Student: The target is an mRNA interferase, an enzyme that cuts messenger RNA. Its sequence is: MPEYKRGDVWLANLNPVTGSEQGRTRPVIIIQNEIANEYSPVVIIAAMTTTVGSQKYPTEVHVSAPEGGLRRDSVILLNQIRTIDKKRLIERWGRLSPKTMKKLDEALKISLGLVPL

The starting binder is a nanobody: DVQLVESGGGLVQPGGSLRLSCAASGRISSSQPMGWFRQAPGKEREFVVAIYGDGSVDDAVSLEGRFTISRDNAKNTVYLQINSLRPEDTAVYYCASTREDDDGYLFMESDYDYWGQGTLVTVSS

Predicted structure:
Amino acid sequence: MPEYKRGDVWLANLNPVTGSEQGRTRPVIIIQNEIANEYSPVVIIAAMTTTVGSQKYPTEVHVSAPEGGLRRDSVILLNQIRTIDKKRLIERWGRLSPKTMKKLDEALKISLGLVPL
Amino acid sequence: DVQLVESGGGLVQPGGSLRLSCAASGRISSSQPMGWFRQAPGKEREFVVAIYGDGSVDDAVSLEGRFTISRDNAKNTVYLQINSLRPEDTAVYYCASTREDDDGYLFMESDYDYWGQGTLVTVSS
């Protein structure tokens, strides 16, 4: 019985895809509330990428390996959140620090228009 | 398209070493990730190692560093050095590559788009 917690980093299988959907196996971060984490068949996640652009956006959170079990420095994209079935979650890699989660929460509020830029 | 051809397999004694080669041709560049998988009899293909365009490497922790990947960009060839061979390493070894996307982790068979036909490594028991 796996436990899903907000701030957990999971390897997720986003294959197969149709059209322009982002696929491949990649780490995701659970951002869903804990009640839904316990009782829902789905989770709300933010995808992570290793492509680090020259521009920094307020909806991005940079995370250095090995935080959260990451093998490479990564960026969390809070403007690219998704709801996925828990069956897509393969393996828990770790958990983000409280400091990183604070940055994530601010980026998420900005992305959703809950606070001014 | 990309064509991948493995070579270098054969029969080896326990504790020995072997070097496999994977020659890539077609629409491929030195920036595309390449990896090695293996499939033992009756088992699924399992990840061994990947090398990315920037030269970084991911390897299977269970193999304890006995498998080393290197790349010769001038020849579009990757090599897999296999050391301290054990009977459990007996498998068909496959080279694989992706299209030009390297923004993820390439640990799963489904993460790769192109495959070679494989080369057999047999470690005597």

Where does it sit?

Tutor: The site spans strand residues of the target, including L11, T25, R26, P27, T50, E91 and W93, and loop residues such as R24, R71 and R72. Numbering runs sequentially along each chain, without an antibody scheme. All structures and binding effects here are computed, and none is measured.

Student: In the binder's CDR3 loop, F107 rests against target L11 and W93. Which way does affinity move with F107R?

Tutor: Sharply upward, in the prediction. R107 lies against target L11 and T25 and forms a salt bridge with E91, which probably outweighs having the like-charged target R71 nearby. This variant becomes the parent, the best design so far, on which the next round builds.

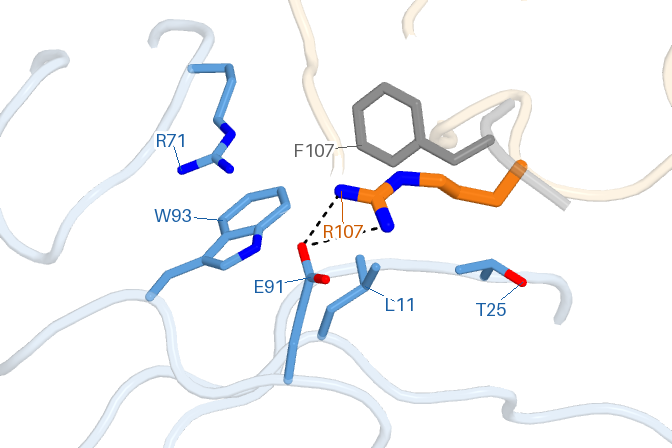
F107R beside target L11, T25, R71, E91 and W93, with the old side chain gray, the new one orange and target residues blue. Throughout, dashed lines are the polar contacts of just the one model drawn; the text follows the consensus of the predictions, so the two can differ.

Student: Binder D58, in CDR2, makes a salt bridge with target R71. How does D58Q stack up against the parent?

Tutor: Far behind it on predicted binding. Q58 only grazes R71, the pose shifts, and binder D59 also loses its bonds to that arginine. The negative charge seems to anchor this loop.

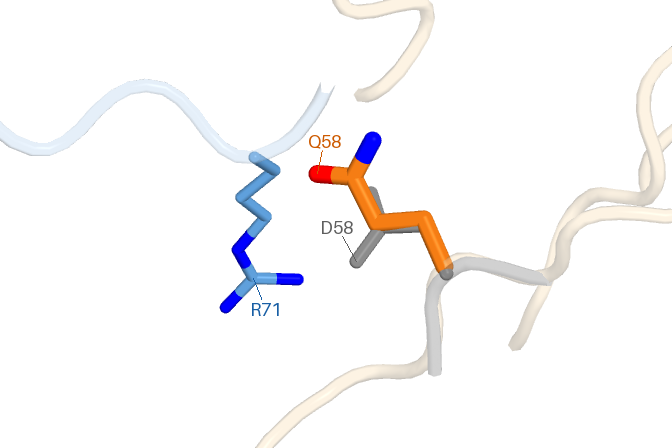
D58Q near target R71, with the old binder laid onto the new pose.

Student: Binder G104, in CDR3, only brushes target T25, R26, T50 and R72. Does G104D enhance affinity?

Tutor: Yes, predicted affinity is enhanced, and the edit joins the parent. D104 forms salt bridges with target R24 and R26, a hydrogen bond to T49 and a backbone hydrogen bond to R72. Binder D103 gives up its bridge to R26, but an acid that reaches both arginines plausibly serves better.

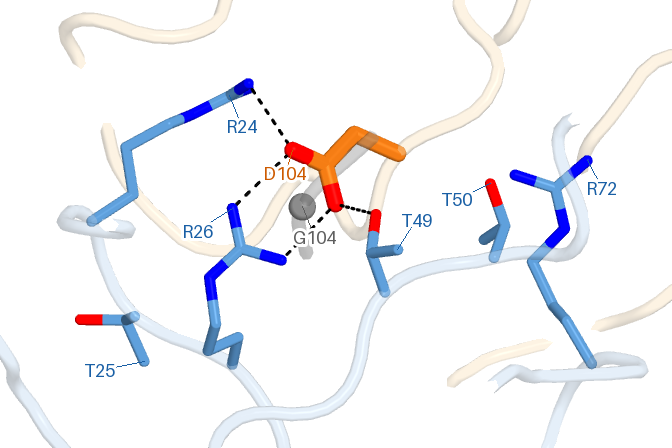
G104D among target R24, T25, R26, T49, T50 and R72.

Student: Next door, binder Y105 nestles against target P27, T50, R72 and W93, hydrogen bonding to S74 and the R72 backbone. Does Y105S help or hurt?

Tutor: It hurts predicted binding badly, and no reliable pose emerges. Serine keeps a hydroxyl but is presumably too short to fill the ring's space or reach its partners.

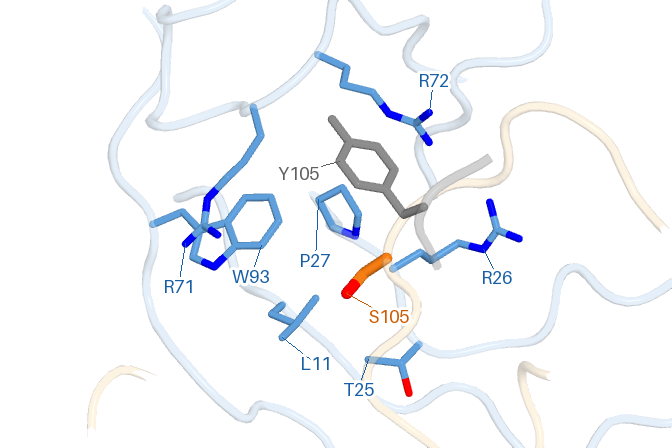
Y105S with target residues including P27, R72 and W93.

Student: Binder D111, further along CDR3, has a salt bridge to target R24. Does D111E lose affinity?

Tutor: Yes, a large loss is predicted. E111 keeps the bridge, but binder D104 and M108 no longer rest against R24. The longer side chain may disturb the arrangement around that shared arginine.

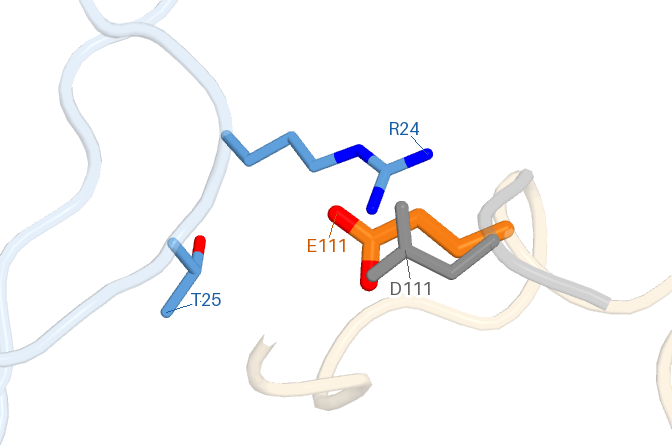
D111E beside target R24 and T25.

Student: Back to binder Y105, with its ring against target P27 and W93 and its hydrogen bond to S74. Would Y105W strengthen the grip?

Tutor: No, it weakens the modelled grip. W105 still contacts target P27, T50, R72 and W93, adding R26 and a backbone hydrogen bond to R24. However, the bonds to S74 and the R72 backbone disappear, suggesting that tyrosine's hydroxyl matters alongside its ring.

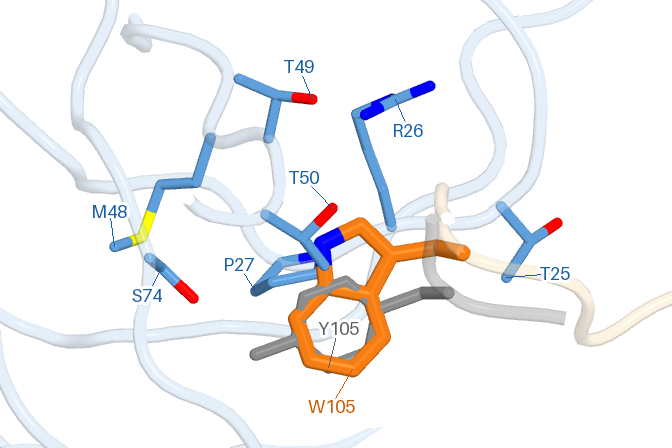
Y105W with target residues including R26, P27, T50 and S74.

Student: Binder D111 pairs its charge with target R24. In which direction does D111N move affinity?

Tutor: Steeply downward, by the prediction. Neutral N111 makes backbone-mediated hydrogen bonds with target R24 and T25, but the salt bridge is gone, the pose shifts, and binder D58 loses target R71. Taken with D111E, this suggests that both charge and length matter here.

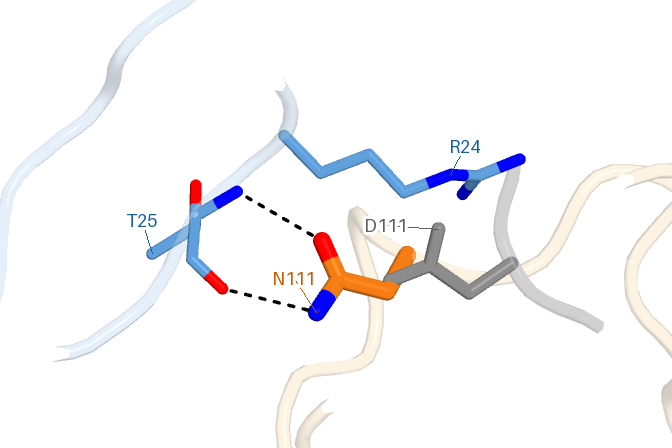
D111N next to target R24 and T25.

Student: Binder R107 touches target L11 and T25 and bridges to E91. How does R107M compare with the parent?

Tutor: It falls behind in computed binding. M107 lies against target L11 and W93, as phenylalanine did. That hydrophobic contact apparently cannot replace the pairing with E91.

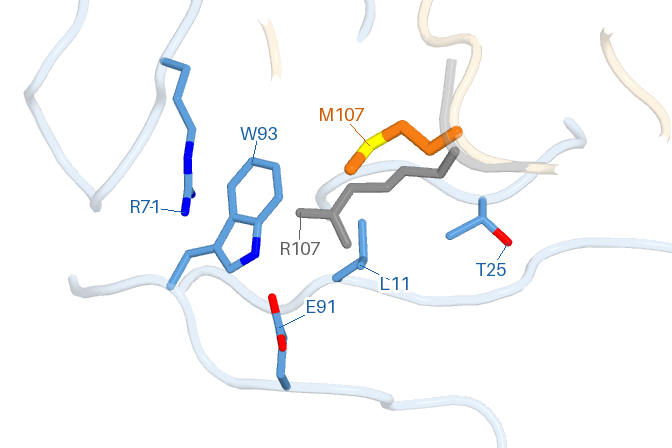
R107M among target L11, T25, R71, E91 and W93.

Student: Does R107H, replacing the same partner of target E91, show enhanced affinity?

Tutor: No, predicted affinity is greatly diminished. H107 contacts target L11, T25 and W93 without bridging to E91, and binder V61 loses its backbone hydrogen bond to E91 too. Histidine is shorter and mostly uncharged, which probably makes it a poor partner for that acid.

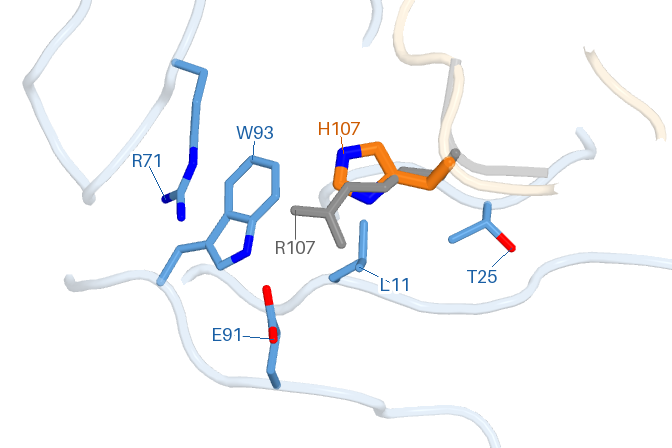
R107H among target L11, T25, R71, E91 and W93.

Student: In CDR2, binder Y52 leans on target R72. Does Y52L help or hurt?

Tutor: It hurts a great deal in the prediction. L52 still touches R72, but binder D58 and D59 lose contacts with target R71. A flat ring may support the arginine better than branched leucine does, though the local contacts don't explain so large a drop.

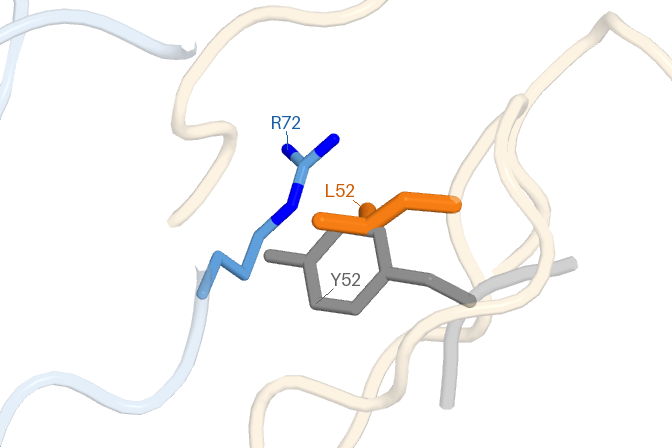
Y52L beside target R72.

Student: Y105M replaces the binder tyrosine lying among target P27, T50, R72 and W93. Is affinity lost?

Tutor: Yes, the expected loss is large, and the binder cannot be placed with confidence. Methionine is hydrophobic but flexible. Of the replacements here, only tryptophan retains a credible pose, which points to a need for an aromatic ring.

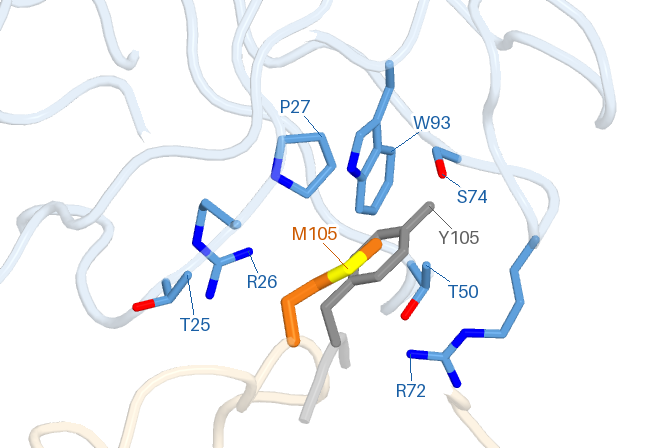
Y105M with target residues including P27, T50, R72, S74 and W93.

Student: Binder D104 bridges to target R24 and R26 and hydrogen bonds to T49. Would D104Y tighten the hold?

Tutor: No, the predicted hold is far weaker, with no trustworthy pose to inspect. Tyrosine removes the charge and may be too bulky for this spot.

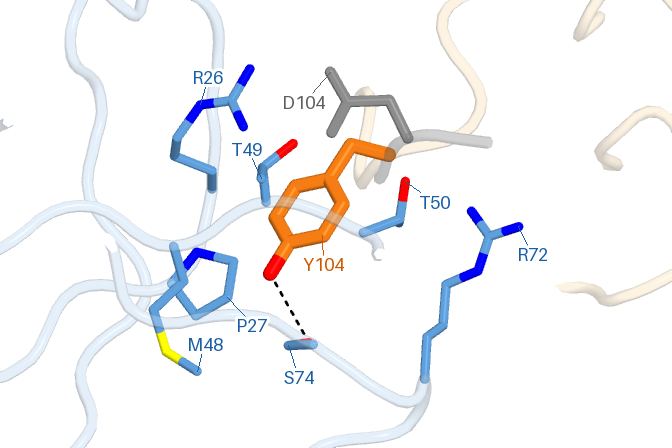
D104Y with target residues including R26, T49, T50 and R72.

Student: Binder D54, in CDR2, makes only glancing contact with target R72 in this parent. Where does affinity go with D54W?

Tutor: Far down, as computed, and the pose becomes uncertain. So light a contact doesn't explain that. Losing an acid near an arginine could contribute, as could adding a large ring.

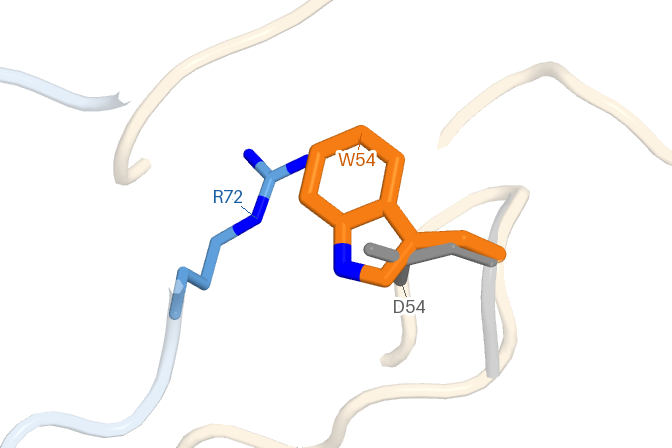
D54W near target R72, with the variant laid onto the earlier design's pose.

Student: D104V puts a small hydrophobic group where the binder's acid meets target R24 and R26. How does it stack up?

Tutor: Behind the parent on predicted binding. V104 merely rests against R24, while binder D103 takes over the bonds to target R26 and T49. That compensation seems incomplete, supporting the value of a charge at 104 itself.

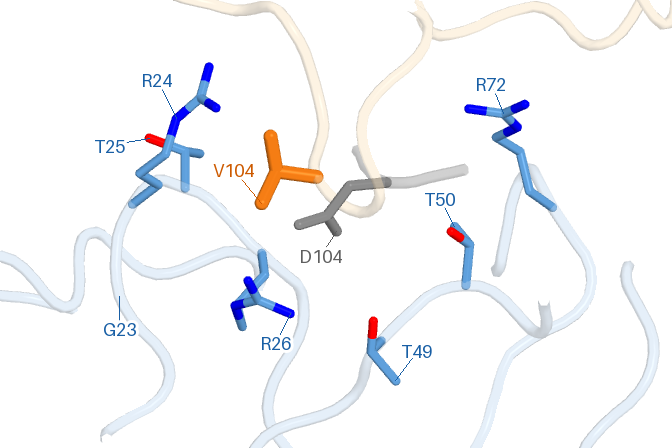
D104V with target residues including R24, R26, T49 and T50.

Student: Binder D103, in CDR3, hydrogen bonds through its backbone to target T50. Does D103E enhance affinity over the parent?

Tutor: Yes, predicted affinity is enhanced, and the edit is kept. Yet E103 only skims target T50 and R72, while binder D104 loses its close contact with R24 and its backbone bond to R72. The contacts don't account for this gain.

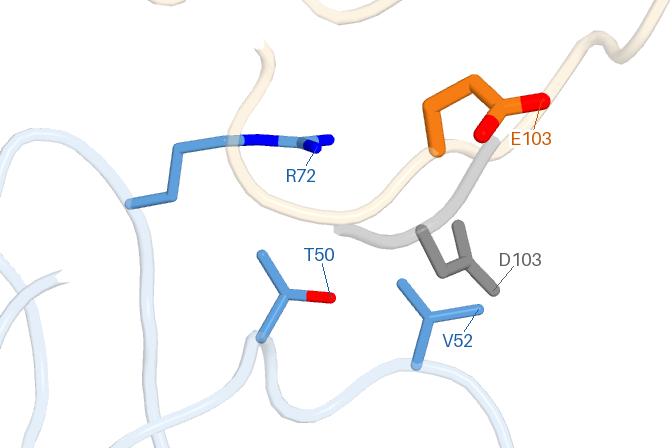
D103E near target T50, V52 and R72.

Student: Which design comes out best overall?

Tutor: The one carrying F107R, G104D and D103E. It is predicted to bind far better than the start, with a confidently modelled interface. Its sequence is: DVQLVESGGGLVQPGGSLRLSCAASGRISSSQPMGWFRQAPGKEREFVVAIYGDGSVDDAVSLEGRFTISRDNAKNTVYLQINSLRPEDTAVYYCASTREDDEDYLRMESDYDYWGQGTLVTVSS

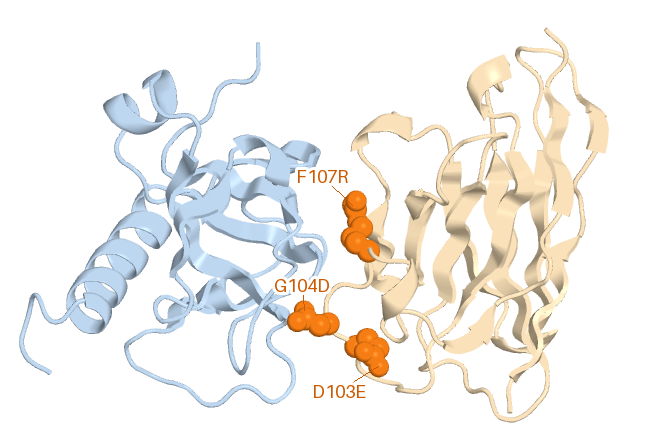
The final complex, with the target pale blue, the binder pale orange and the side chains that differ from the start as orange spheres.

Student: So what does this target want from a binder?

Tutor: The predictions favor acids facing its arginines. In CDR3, binder D104 pairs with target R26 and binder D111 with target R24. In CDR2, D58 and D59 pair with target R71, and D54 with target R72. Position 107 favors arginine, probably because it can lie along target L11 and T25 while reaching E91. Glutamate is preferred to aspartate at 103, for unclear reasons.

They also favor tyrosine at binder 52, against target R72, and at 105, where it combines ring contacts around target P27 and W93 with hydrogen bonds. They argue against neutralizing binder D58, D104 or D111, lengthening D111, putting large rings at 54 or 104, replacing either tyrosine, or trading the salt bridge at 107 for hydrophobic contact.